Side-chain substitutions in a minibinder against an Entamoeba CBM20 domain-containing protein

A surface that mixes carboxylates with exposed hydrocarbon poses a double problem: a binder must cover the nonpolar groups without depriving the charged ones of water or a polar partner. Such a site, on a CBM20 domain-containing protein from Entamoeba, was the target of a helical minibinder of 90 residues.

The target sequence, possibly a single domain of the protein, was: MVHIVFVIDYKTHPGQVIRVCGSSKELGNWTEGYTMTYKDGKCIAEVDISTIPFEYKFQVYNCDGHFVEQWESCENRLFILCKQADEIVIESVWNYPDGTKITAKRAKIVKSTIKKSCSQEFADL

The starting binder sequence was: GDLAELKREYRRYRRVVRQLKRKLRREERKGPSPLTRRIARRFRSAVKTAAQVREFIRNAQDTPEQRRAMRILRGVLRRHIADLRALIAQ

The predicted pose of the binder on its target:
């Protein structure tokens, strides 16, 4: 089980929230979204997820009408990292999965940072 | 085994990502378009997915939890391959 902190910078209007939905049971098995909390200019959700890898995607949810206003237009996001970590922070950019930043924390090494970079495997194609 | 099957699917995924890069180059020669932009965005994301899968394979352990993760990831890669092939066909 891994403690995940989802963060996305999105400015909602009154009556809207951002929800994170995904393939894990904790993210609703794609049936319901997990409601995020707006804090300090960002939307945040803390979720303990038992099964990795998982897919996820963000949506704008209308609280007044109880319906999904908009999904992200990108492909489903994928989380597959299996390094030892007590907490993982996923900082997402709306509609741009390639802009995602992931920070992993361990019990004994709280300042550990995992930097994701593009593979040079395809650079010469 | 589960790892060998994931490695095969990963190699297939890499081949399709290379095909998508060739499609991108062809579309770029036609000038800017919404299709070219969509292909470029997906290609950048696909390269990062390939790097993540490679890292997972490098660190893979033979445990029941890891074998289940390998099976899930193989299914995800299969779906991504289908998506990329559909984009290439446009």
């Amino acid at each position: 089980m891994v403690h995940i902190v989802f963060v996305i910078d999105y400015k909602t209007h009154p009556g809207q929230v951002i929800r994170v939905c995904g393939s894990s049971k904790e993210l609703g098995n794609w049936t319901e979204g997990y409601t995020m909390t707006y804090k300090d200019g960002k939307c945040i959700a803390e979720v303990d997820i038992s099964t990795i890898p998982f897919e996820y995607k963000f949506q704008v949810y209308n609280c007044d009408g109880h319906f999904v206003e908009q999904w992200e237009s990108c492909e489903n996001r994928l989380f597959i990292l299996c390094k030892q970590a007590d907490e993982i922070v996923i900082e997402s950019v709306w509609n741009y999965p390639d802009g995602t930043k992931i920070t992993a924390k361990r019990a004994k090494i709280v300042k550990s940072t995992i930097k994701k970079s593009c593979s040079q495997e395809f650079a010469d194609l | 085994g589960d790892l060998a099957e994931l490695k095969r699917e990963y190699r297939r995924y890499r081949r399709v990502v290379r095909q998508l890069k060739r499609k991108l180059r062809r579309e770029e020669r036609k000038g800017p378009s919404p299709l070219t932009r969509r292909i470029a965005r997906r290609f950048r994301s696909a390269v990062k997915t390939a790097a993540q899968v490679r890292e997972f394979i490098r660190n893979a352990q033979d445990t029941p939890e890891q074998r289940r993760a390998m099976r899930i990831l193989r299914g995800v890669l299969r779906r991504h391959i289908a998506d990329l092939r559909a984009l290439i066909a446009q």

All structures and binding effects described here were inferred by computation, not observed. In the starting model, helix 2 of the binder met target Glu75, Tyr96 and Asp98, while helix 3 lay across target Thr51, Pro53, Glu55, Leu78 and Ile80. Each design was derived from and compared with the current lead, initially the starting binder.

1. Phe56→Glu was strongly disfavored by the calculation. The phenylalanine, in helix 2, had only grazed target Ile80 and Cys82, whereas the glutamate rested against Ile80. Closer contact probably came at a price, since a carboxylate beside hydrocarbon loses hydration and receives no hydrogen bond in return.

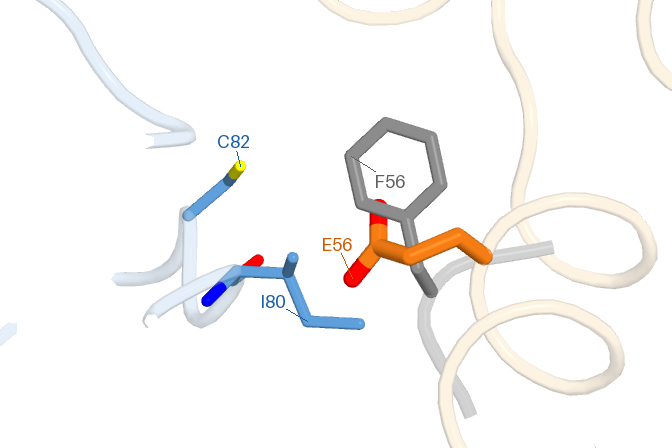
Phe56→Glu near target Ile80 and Cys82, with the old side chain in gray, the new one in orange and target residues in blue. The close-ups each come from a single predicted structure, whose polar contacts are dashed; the text goes by what most predictions agree on, which may be fewer bonds.

2. With Arg79→Ile, the modelled interface deteriorated sharply. The arginine had formed a salt bridge from helix 3 to target Glu55; the isoleucine made no persistent contact, and the binder shifted on the target. The ion pair may therefore have helped to position the helix, a role that a short, uncharged side chain could not fill.

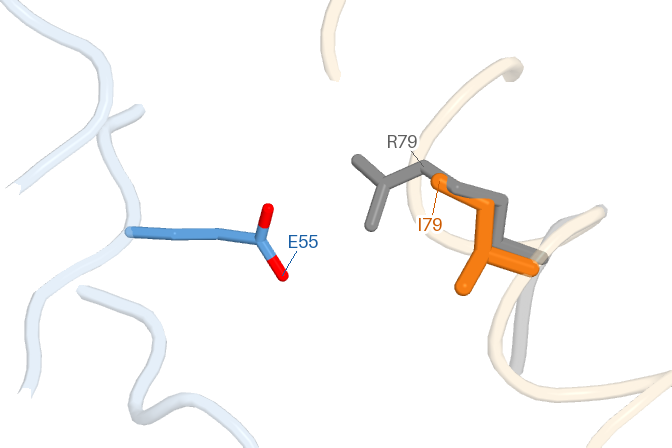
Arg79→Ile beside target Glu55.

3. Ala69→Tyr was predicted to impair binding severely. The alanine of helix 3 had lightly touched target Ile52 and Pro53, and the tyrosine packed against Ile52. That contact alone did not explain the loss, although a phenolic ring may have been too bulky for the space.

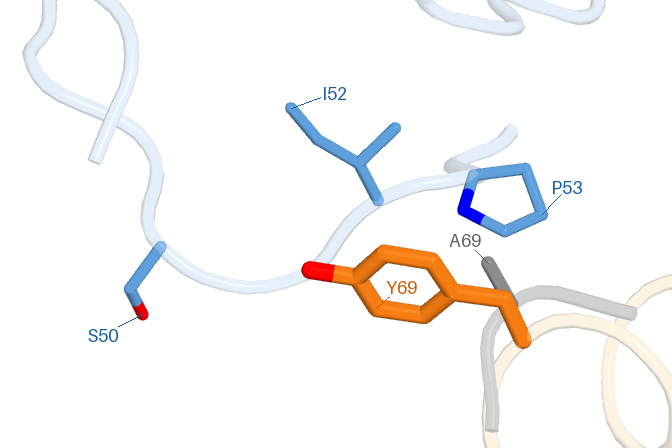
Ala69→Tyr with target Ser50, Ile52 and Pro53.

4. For Phe56→Asp, the predicted effect was strongly negative. The complex could not be modelled reliably, so no contacts could be assigned to the aspartate. Together with the glutamate result, this suggested that an acid was a poor replacement for the nonpolar ring near target Ile80 and Cys82.

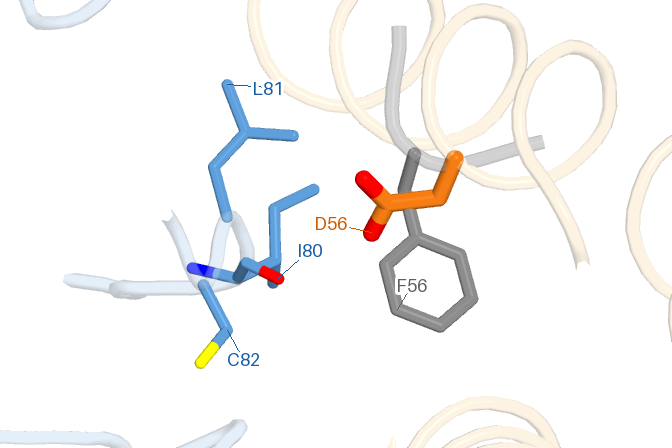
Phe56→Asp with target Ile80, Leu81 and Cys82.

5. Val53→Leu improved predicted binding, and this design became the current lead. From helix 2, the valine had scarcely reached target Ile80, whereas the leucine packed against it. The additional carbon presumably closed a gap and buried more nonpolar surface; leucine is also generally better suited to a helix than the β-branched valine.

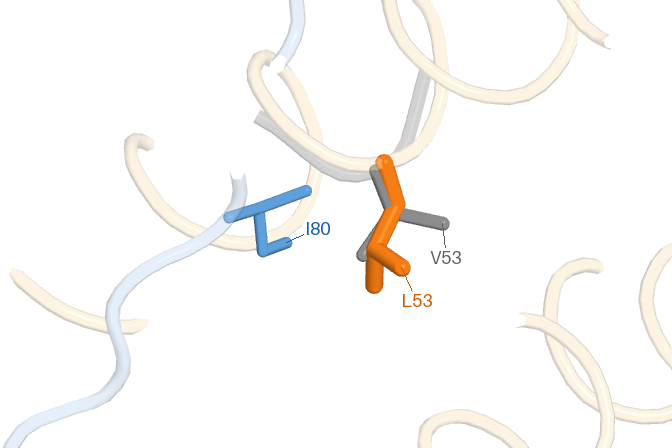
Val53→Leu beside target Ile80.

6. Arg42→Lys greatly reduced predicted binding. The arginine of helix 2 had lain against target Glu75, and the lysine formed a salt bridge with that residue. However, binder Ser45 lost its hydrogen bond to the same glutamate, and binder Val76 lost its packing on target Glu55. These losses may have outweighed the new ion pair.

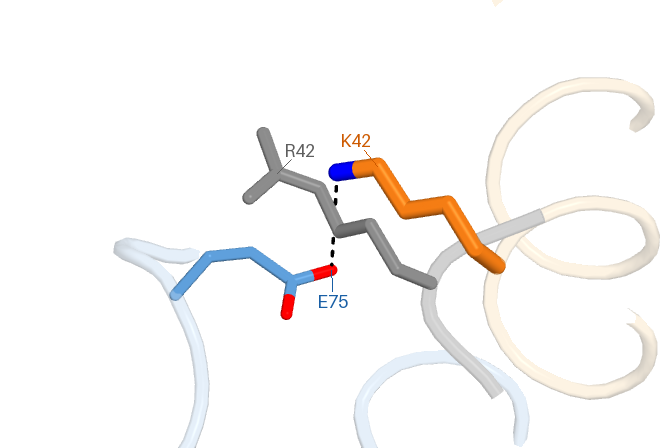
Arg42→Lys beside target Glu75.

7. The calculation disfavored Arg68→Gln. The arginine had hydrogen-bonded from helix 3 to target Thr51, while the glutamine found no stable partner on the target. An amide can also donate hydrogen bonds, so its shorter reach was a plausible cause.

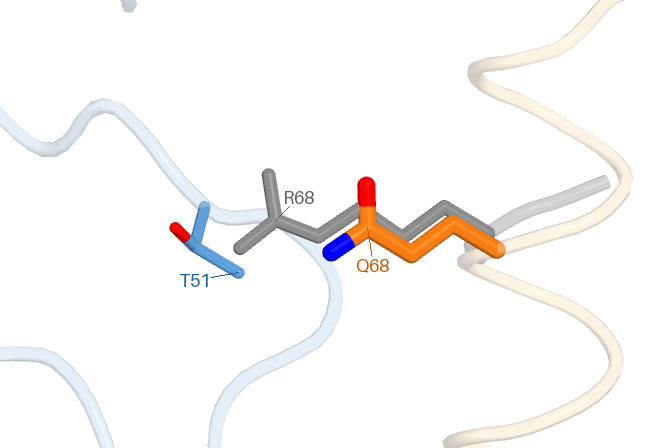
Arg68→Gln near target Thr51.

8. With His80→Arg, the modelled interface improved, and the substitution joined Leu53 in the current lead. The histidine of helix 3 had made only marginal contact with target Glu55 and Asn76. The arginine hydrogen-bonded to the backbone of Asn76, probably because its longer, flexible side chain could bring a donor to the carbonyl oxygen. A positive charge may also have suited the acidic surroundings.

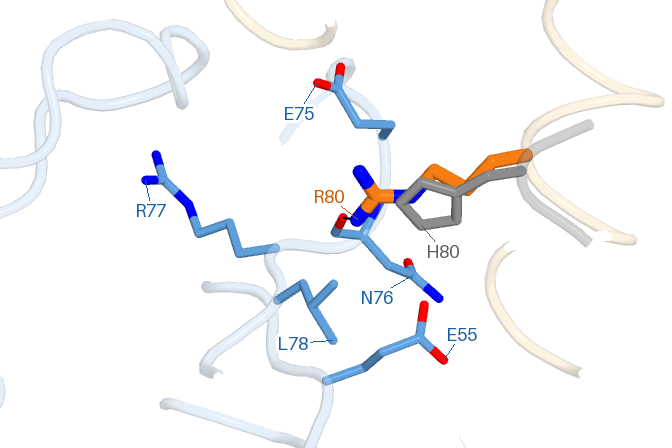
His80→Arg among target Glu55, Glu75, Asn76, Arg77 and Leu78.

9. Arg42→Lys, made this time in the lead carrying Arg80, had a negative predicted effect, though a smaller one than before. Here binder Arg42 both packed against target Glu75 and formed a salt bridge with it, and lysine retained only the salt bridge. The two results implied that charge alone was insufficient, and that the broad guanidinium group offered a fit that an amine did not.

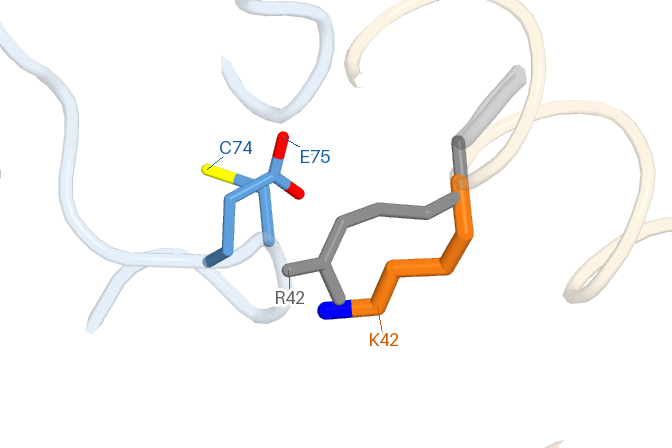
Arg42→Lys with target Cys74 and Glu75.

10. Arg44→Met left predicted binding essentially unchanged and was not carried forward. The methionine preserved the packing of this helix 2 position against target Asp98 but gave up the salt bridge. That ion pair apparently contributed little on balance, as is common when water competes for both charges.

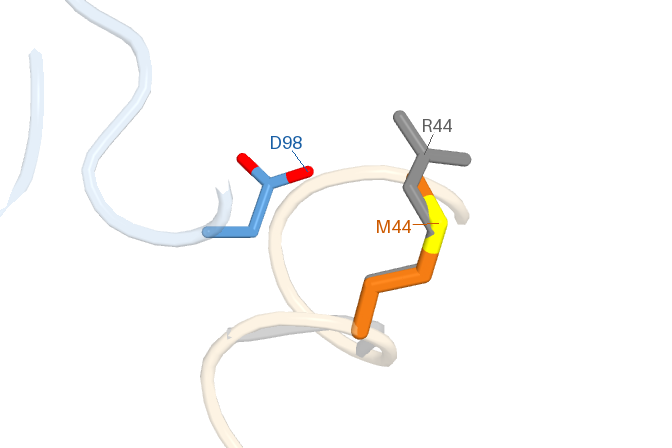
Arg44→Met beside target Asp98.

11. The predicted effect of Arg80→Lys was neutral, so the current lead kept its arginine. The lysine maintained the hydrogen bond to the backbone of target Asn76 and also lay against target Leu78. Unlike binder position 42, this position seemed to accept either long, cationic donor.

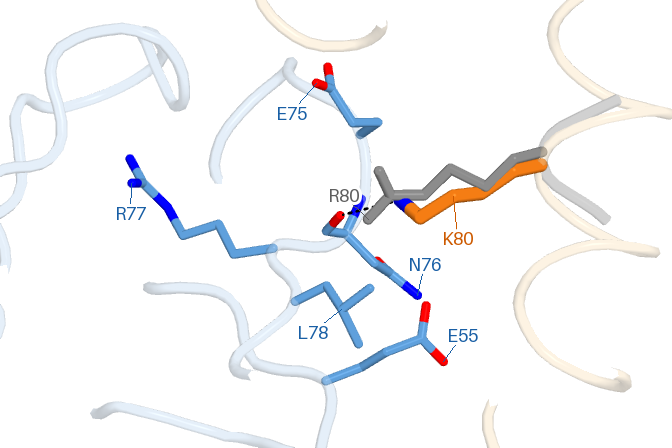
Arg80→Lys among target Glu55, Glu75, Asn76, Arg77 and Leu78.

12. Ser33→Gly was neither favored nor disfavored by the calculation, and serine was retained. Neither residue, in a loop of the binder, made lasting contact with the target. The binder did change its placement in the model, but without evident gain or cost.

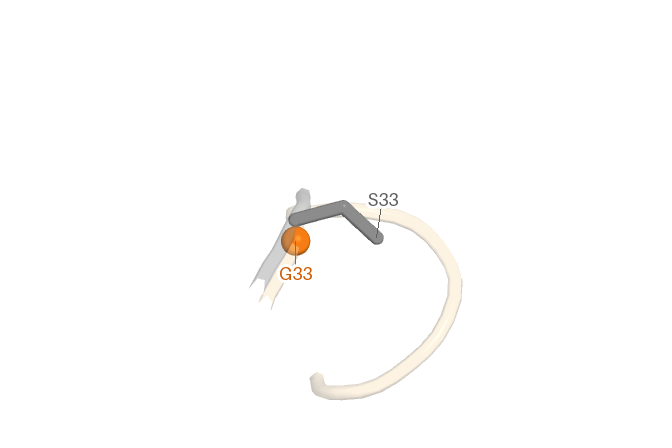
Ser33→Gly, with no target residue near enough to be drawn.

13. After Ala50→Leu, predicted binding was about the same, and the current lead stood. Neither side chain at this helix 2 position engaged the target consistently. The contrast with binder position 53 suggested that added hydrocarbon was of little use without a target surface to cover.

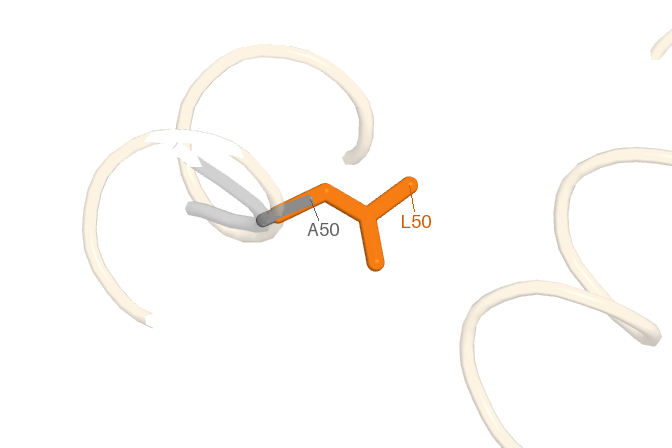
Ala50→Leu, with no target residue within drawing distance.

14. Ala69→Leu caused the modelled interface to deteriorate markedly. The leucine packed against target Pro53, which the alanine had merely brushed. Elsewhere, binder Leu73 lost contact with target Leu78, while binder Arg80 gained packing on that residue and a salt bridge to target Glu55. Since tyrosine had also been costly, position 69 probably needed a small side chain for helix 3 to seat properly, whatever contacts a larger one added.

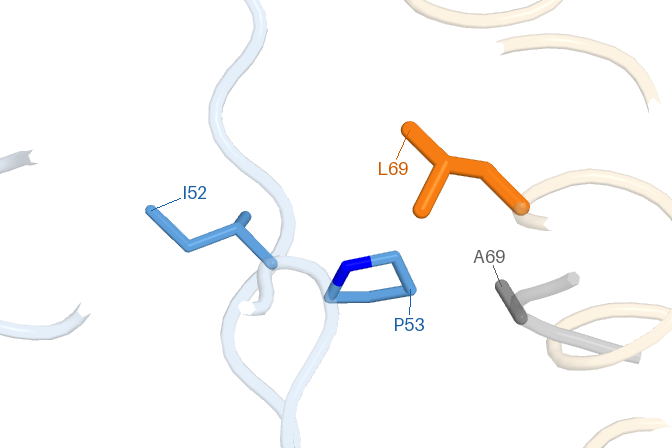
Ala69→Leu with target Ile52 and Pro53.

15. Leu73→Tyr had a large negative predicted effect. From helix 3, the leucine had covered target Pro53, Leu78 and Ile80; the tyrosine kept Pro53 and Ile80 but not Leu78. The binder moved, and its Gln52 came to rest on target Ile80 as its Phe56 lost that contact. A rigid ring with a polar tip apparently fitted this nonpolar patch less well than a branched aliphatic chain.

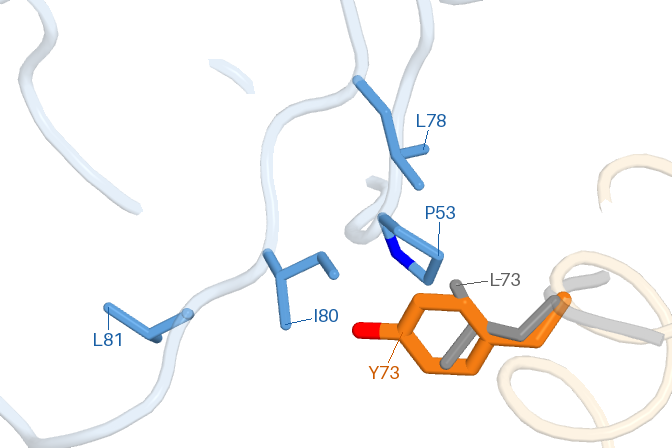
Leu73→Tyr with target Pro53, Leu78, Ile80 and Leu81.

16. Ile72→Phe was predicted to improve binding and was incorporated into the current lead. The isoleucine of helix 3 had packed only against target Pro53, whereas the phenylalanine also reached target Ser23, Phe54 and Glu55. Binder Arg41 additionally gained contact with target Asp98. The surface opposite position 72 seemed to have room for a flat ring, which covered area that isoleucine had left unused.

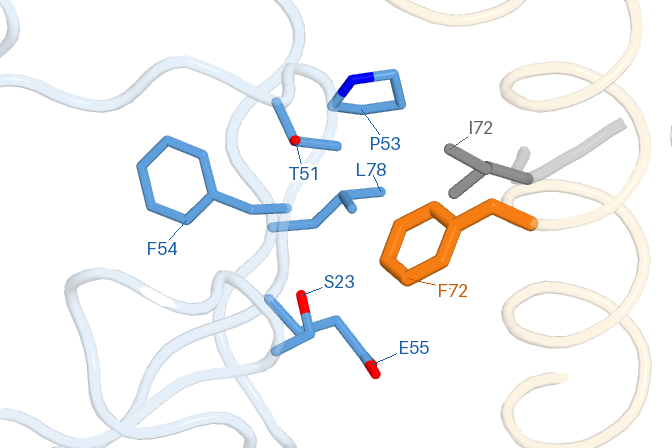
Ile72→Phe among target Ser23, Thr51, Pro53, Phe54, Glu55 and Leu78.

17. Gln52→Ala made no appreciable difference to predicted binding and was not adopted. In the current lead, this helix 2 glutamine lay against target Ile80; the alanine kept that contact and added target Ala123. Binder Glu55 also came against target Glu121, bringing like charges together. The added packing and the repulsion may have offset each other.

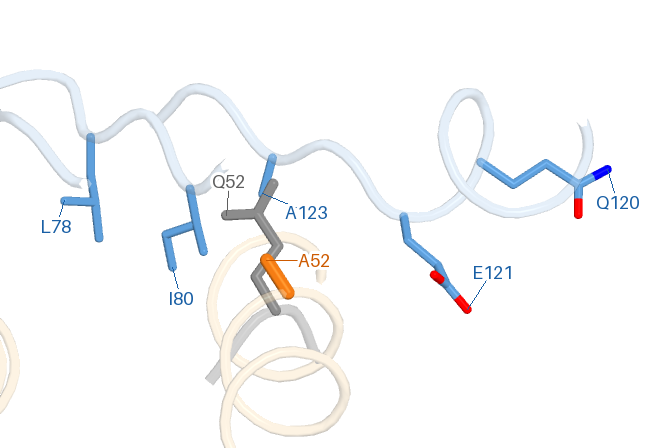
Gln52→Ala with target Leu78, Ile80, Gln120, Glu121 and Ala123.

The best design overall was design 16, carrying Val53→Leu + His80→Arg + Ile72→Phe. The calculation strongly favored it over the starting binder, and its interface was predicted with confidence.

Its sequence was: GDLAELKREYRRYRRVVRQLKRKLRREERKGPSPLTRRIARRFRSAVKTAAQLREFIRNAQDTPEQRRAMRFLRGVLRRRIADLRALIAQ

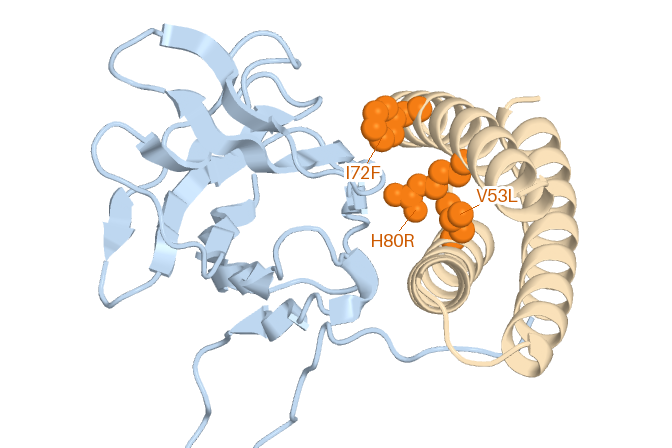
The final complex, with the target in pale blue, the binder in pale orange and the side chains that differ from the start as orange spheres.

Taken together, the predictions favored a binder that covered target Pro53, Leu78 and Ile80 with nonpolar side chains of closely matched size. On the binder, this meant leucine at 53, phenylalanine at 56 and 72, leucine at 73 and a small alanine at 69. Around that patch they favored long, basic side chains: Arg42 against target Glu75, Arg79 paired with target Glu55, Arg68 reaching target Thr51, and arginine or lysine at 80 for the backbone of target Asn76. Binder positions 33, 44, 50 and 52 each tolerated the one replacement examined. The changes to avoid, according to the calculation, were an acid at 56, added bulk at 69, tyrosine at 73, lysine at 42, and shorter, uncharged residues at 68 or 79.